# Minibinder replacements against a bacterial ketosteroid isomerase-like protein

Target sequence: MSDPFIVTSPEQMNSTFARAFNSGKIENLLSLYEANACLVSPEGVPHVGLAAIRDDLCRLLQLPGRMVSINRYAFVTEDIALLQAEFQILENETILVRGVTAEIVRRQPDGRWLYVIDHPAGGLLAFP

Starting binder, 63 residues: MRTTLEILDAIFRKMREGPKEYADWYAAFKLYERFKANGDDSELTPEEARTLRALRRKVLGED

The two are predicted to dock like this:
């Protein structure tokens, strides 16, 4: 076993994402996504595929500090899970960024879970 | 008269003083990247101008 970012339970996905972010290495983050996954921008624009996702994640990595992510729920059916997490990026004790997510993850043939849809602002859809 | 980068710098400074949402950071940083790469005298697209006005209103309390 040589990959500390293998996710075997969907509840662990968003905390694993935070550990990958904290590694500072883009490849650790990209390893959590399916090749044709979609990362949804806050404007609601889907960015599909690892090249587009890399661009968004490299942008996020420009923030100094460390990410903390707490999974709010995981609703699992067969090989699909709907997730929501709260995350913060902190420099020391100062919050630089915070958000509430919505994600779809899928169990792979080898048993690990990968993001299919990642919407980092998707949990902020409340009543108008 | 403030330039776009000066307005964005003010937005980032204000956001460091308190909680800030990922969506607001994303919008501001995307504009910042474009203007740093292409120069502060670049023209705002209509959509970018709307985004900057919204950030000025929400984050800086400006109209």
């Amino acid at each position: 076993m040589s990959d500390p970012f293998i996710v075997t339970s969907p509840e662990q996905m968003n905390s694993t994402f935070a550990r990958a972010f904290n590694s500072g290495k883009i490849e650790n983050l990209l390893s959590l996504y399916e090749a044709n996954a979609c990362l949804v921008s806050p404007e609601g624009v889907p960015h599909v595929g690892l090249a587009a996702i890399r661009d968004d994640l490299c942008r996020l990595l420009q923030l100094p500090g460390r990410m903390v992510s707490i999974n709010r729920y995981a609703f699992v059916t067969e090989d699909i899970a709907l997730l929501q997490a709260e995350f913060q990026i902190l420099e020391n004790e100062t919050i630089l960024v915070r958000g509430v997510t919505a994600e779809i993850v899928r169990r792979q043939p080898d048993g690990r879970w990968l993001y299919v849809i990642d919407h980092p602002a998707g949990g902020l859809l409340a009543f108008p | 008269m403030r330039t776009t980068l000066e307005i964005l710098d003010a937005i980032f400074r204000k956001m460091r003083e308190g909680p800030k949402e990922y969506a607001d950071w994303y919008a501001a940083f995307k504009l910042y990247e474009r203007f740093k790469a292409n120069g502060d005298d670049s023209e705002l697209t209509p959509e970018e101008a709307r985004t900057l006005r919204a950030l000025r209103r929400k984050v800086l309390g400006e109209d």

The site on this ketosteroid isomerase-like protein includes a strand running through I95, L96, V97 and R98, a helix carrying R59, L60 and Q62, and loop residues such as P42 and P120. The binder lays its loop at positions 19–21 along the strand, and its second helix presents Y22, A23, W25, Y26, F29, K30 and E33. All structures and binding outcomes here are computed predictions, not measurements.

## 1. W25→V

Binder W25 rests against target R59, L60, L63 and V97. If W25→V goes ahead, the baseline (the best design so far) is predicted to remain the better binder. The mutant has no reliable pose, probably because valine is too small to cover this largely nonpolar patch.

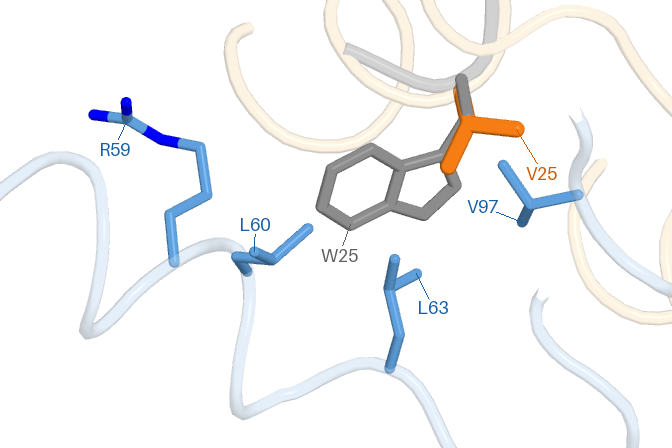
W25→V beside target R59, L60, L63 and V97, with the old side chain gray, the new one orange and target residues blue. Each close-up shows one of several predicted models, with close polar atoms joined by dashes; the description keeps to bonds found in a majority of the models.

## 2. G18→F and E21→Q

In the binder loop, G18 grazes target I95 and E21 forms a salt bridge with target R98. This mutant is modelled as a far weaker binder than the baseline. No convincing placement emerges. Losing either the charge pair or glycine's backbone freedom could be responsible.

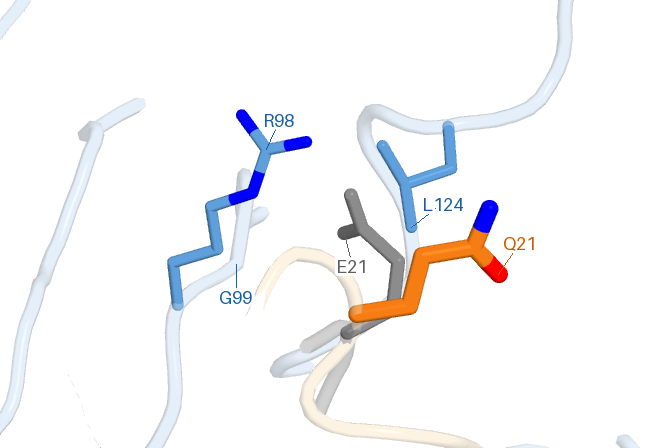
E21→Q, laid onto the baseline pose, near target R98, G99 and L124.

## 3. K30→P

Binder K30 pairs with target E43 and leans on target R59. Predicted call: K30→P reduces binding. The pose becomes uncertain. Proline lacks a backbone NH and likely disturbs the second helix, besides removing the salt bridge.

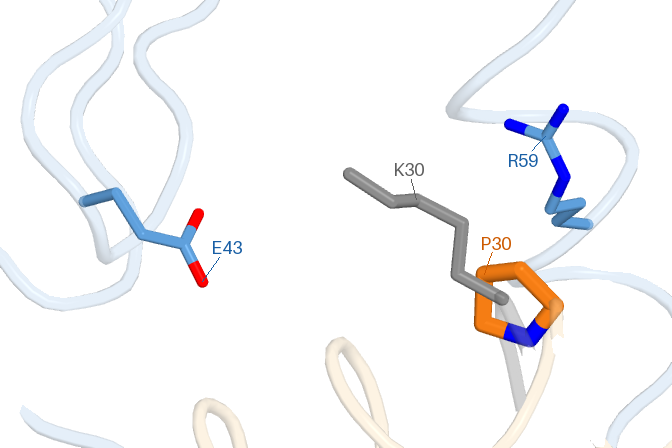
K30→P with target E43 and R59.

## 4. F29→M and N38→D

Binder F29 touches target R59 and Q62, while N38, later in the same helix, has no lasting contact. With both replacements, the baseline is expected to be outperformed, so both carry forward. M29 retains only R59, D38 stays out of contact, and binder K30 now sits near R59's like charge. Flexible methionine may fit better, but neither replacement is tested alone.

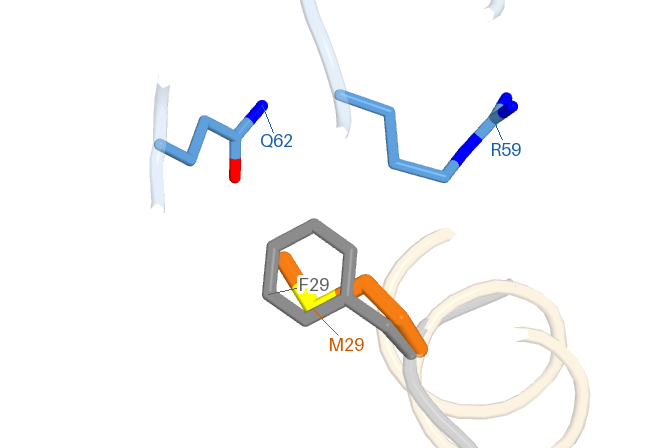
F29→M with target R59 and Q62.

## 5. Y26→H

Binder Y26 lies against target S41 and P42. The Y26→H mutant is a weaker predicted binder than the baseline. H26 keeps only P42, while binder K20 loses target V97 and binder K30 leaves target R59. The cost may come from this wider loosening.

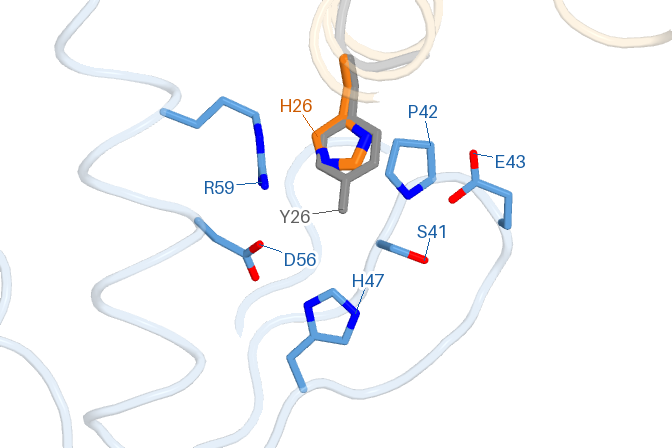
Y26→H among target S41, P42, E43, H47, D56 and R59.

## 6. E21→Y and M29→S

In this baseline, binder E21 only brushes target R98 and L124, and M29 rests on target R59. Predicted call: the pair sharply reduces binding. No dependable pose results. Serine probably gives up packing and tyrosine removes a negative charge near R98, but their shares cannot be separated.

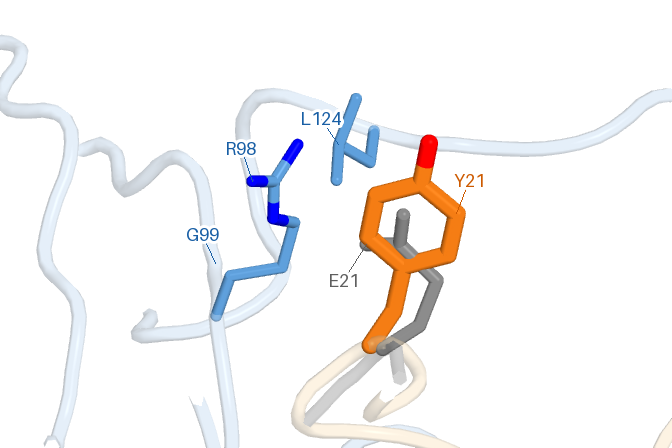
E21→Y near target R98, G99 and L124.

## 7. Y22→F

Binder Y22 nestles among target P42, L60, F87, V97 and P120, and its backbone hydrogen-bonds to that of R98. If Y22→F goes ahead, the baseline is predicted to be much the better binder. The mutant cannot be placed reliably. Only the hydroxyl is removed, which suggests an important polar role, although the contacts reveal no partner for it.

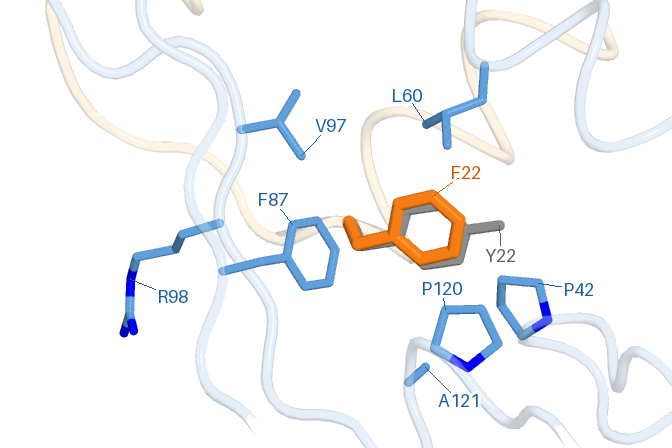
Y22→F among target P42, L60, F87, V97, R98 and P120.

## 8. W25→F

Binder W25 spans target R59, L60, L63 and V97. The W25→F mutant is computed to bind far more weakly than the baseline. Its pose is unresolved. Since valine also falls short, the patch seems to need the size and shape of tryptophan's indole, beyond simple hydrophobicity.

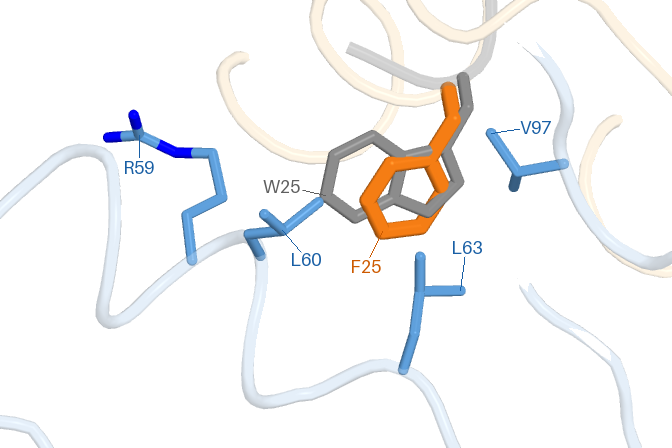
W25→F with target R59, L60, L63 and V97.

## 9. K30→W

Binder K30 touches target R59 despite their shared positive charge. Predicted call: K30→W reduces binding. The binder shifts, W30 lands on target R98, G99 and V100, and binder K20 loses target L96 and V97. The bulky ring apparently favors a different, poorer arrangement.

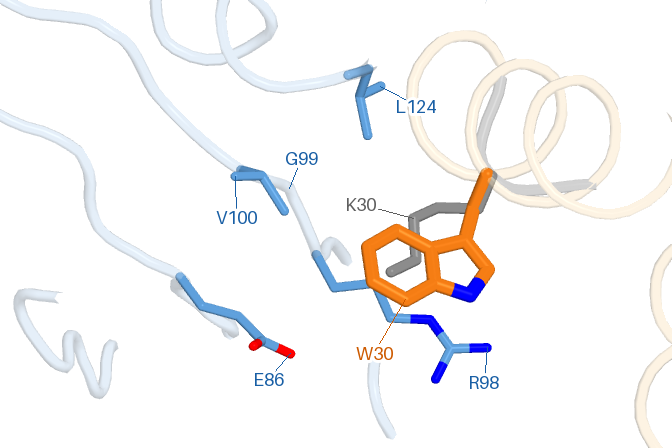
K30→W, with the old binder laid onto the new pose, near target E86, R98, G99, V100 and L124.

## 10. G18→Y and E21→S

Binder G18 skims target I95, as E21 does target R98 and L124. With these replacements, the baseline is expected to stay ahead in binding. Y18 finds no stable partner, and S21 only grazes target V97 and R98. Binder P19 gains target I95 and binder Y26 gains target R59, but binder K20 loses target L96 and V97. Every mutant replacing E21 has fared worse, though always alongside a second replacement.

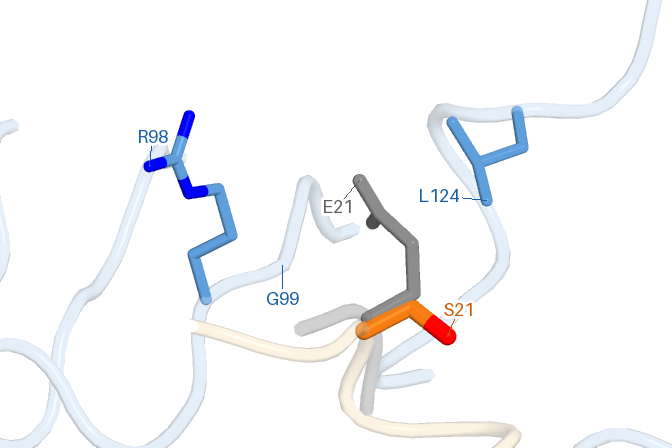
E21→S near target R98, G99 and L124.

## 11. K20→R

Binder K20 lies along target I95, L96 and V97, hydrogen-bonding to the backbones of I95 and R98. The K20→R mutant is a stronger predicted binder and becomes the baseline. R20 pairs backbone to backbone with target L96 as well as R98. Binder W25 trades packing on target R59 and L60 for a hydrogen bond to the L96 backbone. Binder P19 and Y26 reach target I95 and R59 respectively, and binder K30's charge no longer crowds R59. Better pairing along the strand edge may explain the gain.

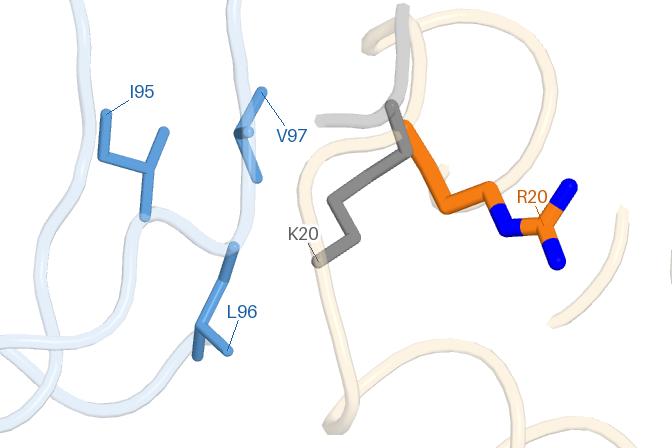
K20→R beside target I95, L96 and V97.

## 12. R20→M

Binder R20 holds target L96 and R98 through its backbone. Predicted call: R20→M enhances binding, making this the new baseline. M20 keeps those bonds, and binder M15 settles onto target L63, L96 and V97. Binder W25 loses its bond to L96, and Y26 loses a hydrogen bond to target D56 and contact with R59. Positive charge at position 20 appears unnecessary, and the added nonpolar packing plausibly outweighs the losses.

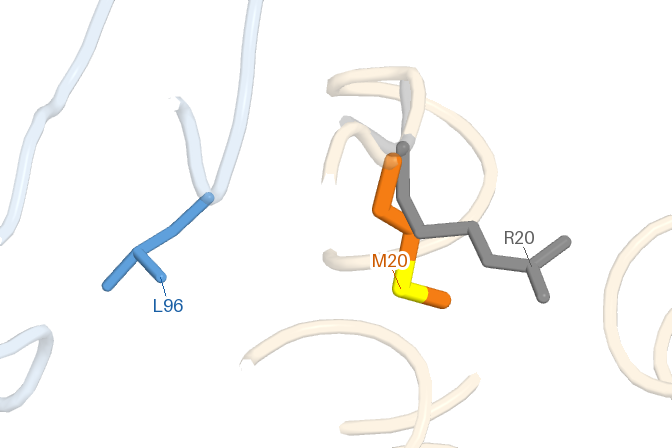
R20→M beside target L96.

## 13. V59→I

The binder's V59, in its third helix, has no persistent target contact. If V59→I goes ahead, the baseline is predicted to be matched in binding, so valine stays. I59 also makes no steady contact, which likely explains the tie.

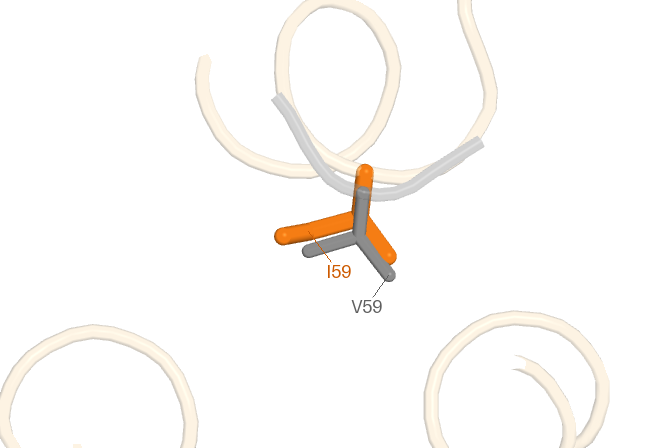
Binder V59→I, with no target residue close enough to draw.

## 14. A23→P

Binder A23 touches target P42. The A23→P mutant is about level with the baseline in modelled binding and is not kept. P23 retains P42 and adds target L124, while binder M15 loses target V97. Proline is probably tolerated here, unlike at position 30, because a helix's first turn does not need its backbone NH.

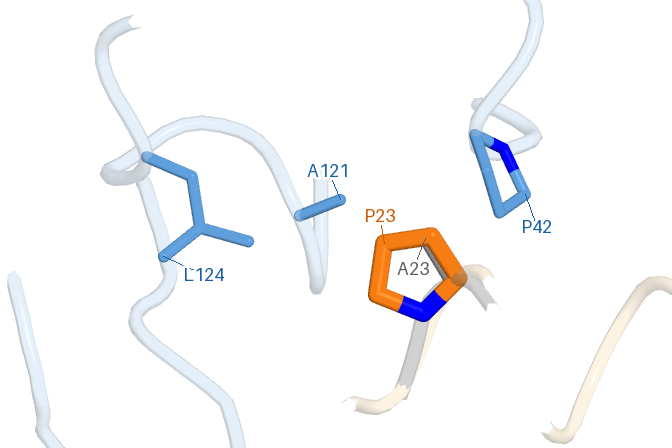
A23→P with target P42, A121 and L124.

## 15. I7→V

Binder I7, in the first helix, lies outside the interface. Predicted call: I7→V does little to binding, and the baseline stands. V7 makes no lasting target contact either, and the fold seems to tolerate the smaller side chain.

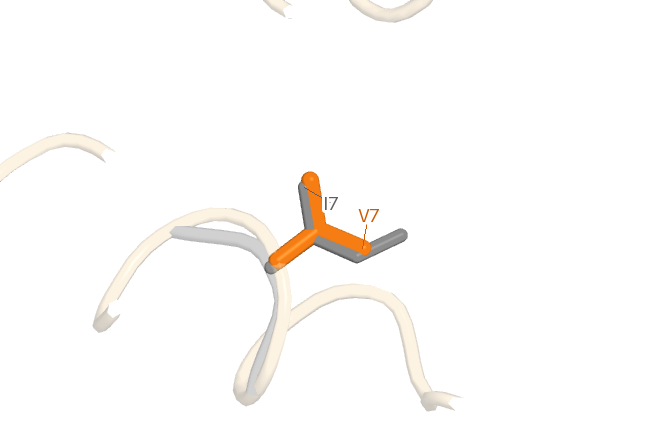
I7→V, with no target residue within drawing range.

## 16. R16→F and E17→T

Binder R16 forms a salt bridge with target E91, and E17 brushes target T94. With both replaced, binding is expected to roughly match the baseline, which stays. F16 rests on target P64 and L96, while T17 has no steady partner. Binder M15 loses target V97, and binder K30 loses its packing on target R59. The new nonpolar contacts may offset what is lost.

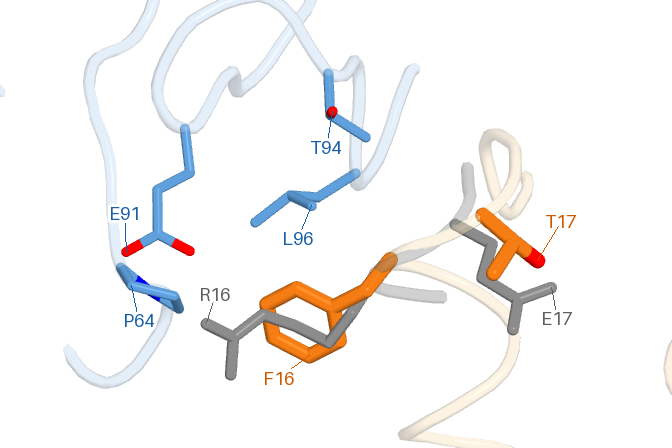
R16→F and E17→T with target P64, E91, T94 and L96.

## 17. Y26→N

Binder Y26 contacts target S41 and P42. The Y26→N mutant is computed to bind about as well as the baseline and is not adopted. N26 keeps P42, binder K30 exchanges its closeness to R59's charge for a salt bridge with target E43, and binder M15 loses target V97. That bridge may compensate for the missing ring. Histidine gains no such bridge, although it is tested on an earlier baseline.

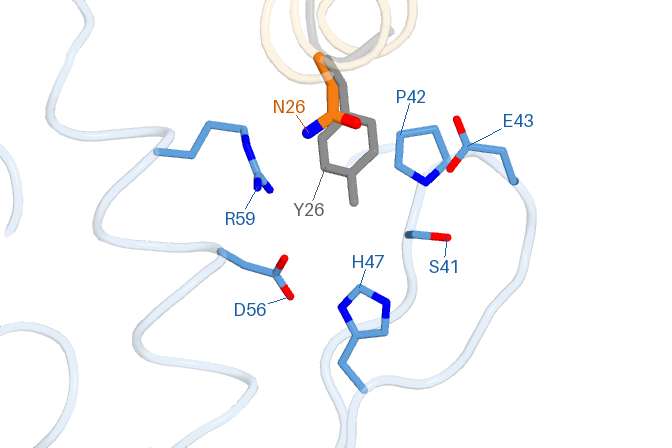
Y26→N among target S41, P42, E43, H47, D56 and R59.

## 18. M20→I

Binder M20 pairs with the backbone of target L96 and R98. Predicted call: M20→I leaves binding about the same, so methionine remains. I20 preserves the bonds, suggesting that either nonpolar side chain supports this loop geometry.

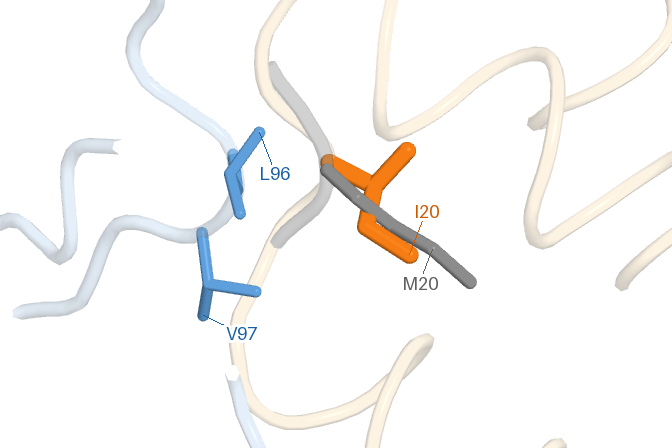
M20→I beside target L96 and V97.

## 19. L44→K

Binder L44 sits in a loop without sustained target contact. If L44→K goes ahead, predicted binding is about equal, and the baseline is retained. K44 finds no partner either, so the added charge probably lies too far away to matter.

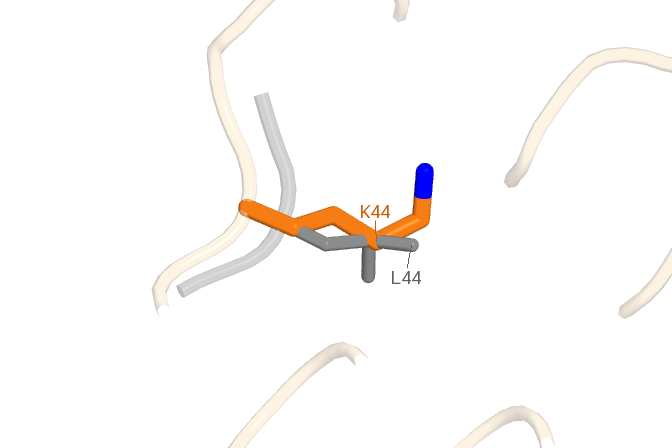
L44→K, with no target residue near enough to show.

## What the predictions favor

The best design is mutant 12, which carries K20→M, F29→M and N38→D and is predicted to bind far better than the start, with a confidently modelled interface.

Final sequence: MRTTLEILDAIFRKMREGPMEYADWYAAMKLYERFKADGDDSELTPEEARTLRALRRKVLGED

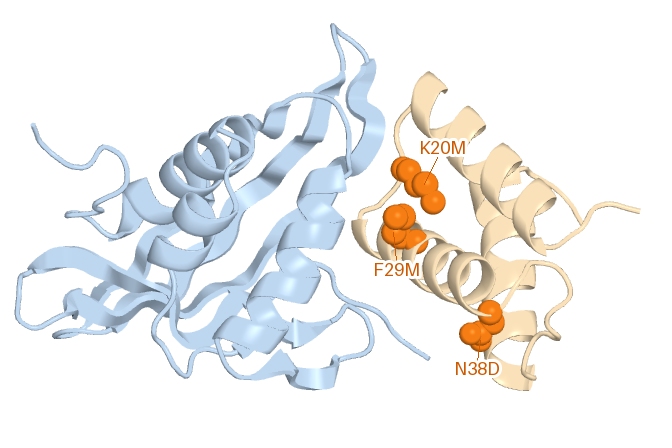
The final complex, with the target pale blue, the binder pale orange and side chains that differ from the start as orange spheres.

The predictions favor two aromatic anchors on the binder: tyrosine at 22, hydroxyl included, against target P42, F87, V97 and P120, and tryptophan at 25 across target R59, L60, L63 and V97. They also favor backbone pairing with target L96 and R98, with methionine or isoleucine at binder position 20 and nonpolar M15 packing nearby.

Around this core, the favored binder places M29 (introduced together with D38) on target R59. Its E21, E33 and R16 form salt bridges with target R98, R59 and E91 respectively. There is some latitude: position 23 accepts alanine or proline, 26 accepts tyrosine or asparagine, and F16 with T17 is tolerated.

The predictions argue against phenylalanine at either anchor, valine at 25, histidine at 26, and proline or tryptophan at 30. Keeping G18 and E21 also looks prudent, though that evidence comes only from paired replacements.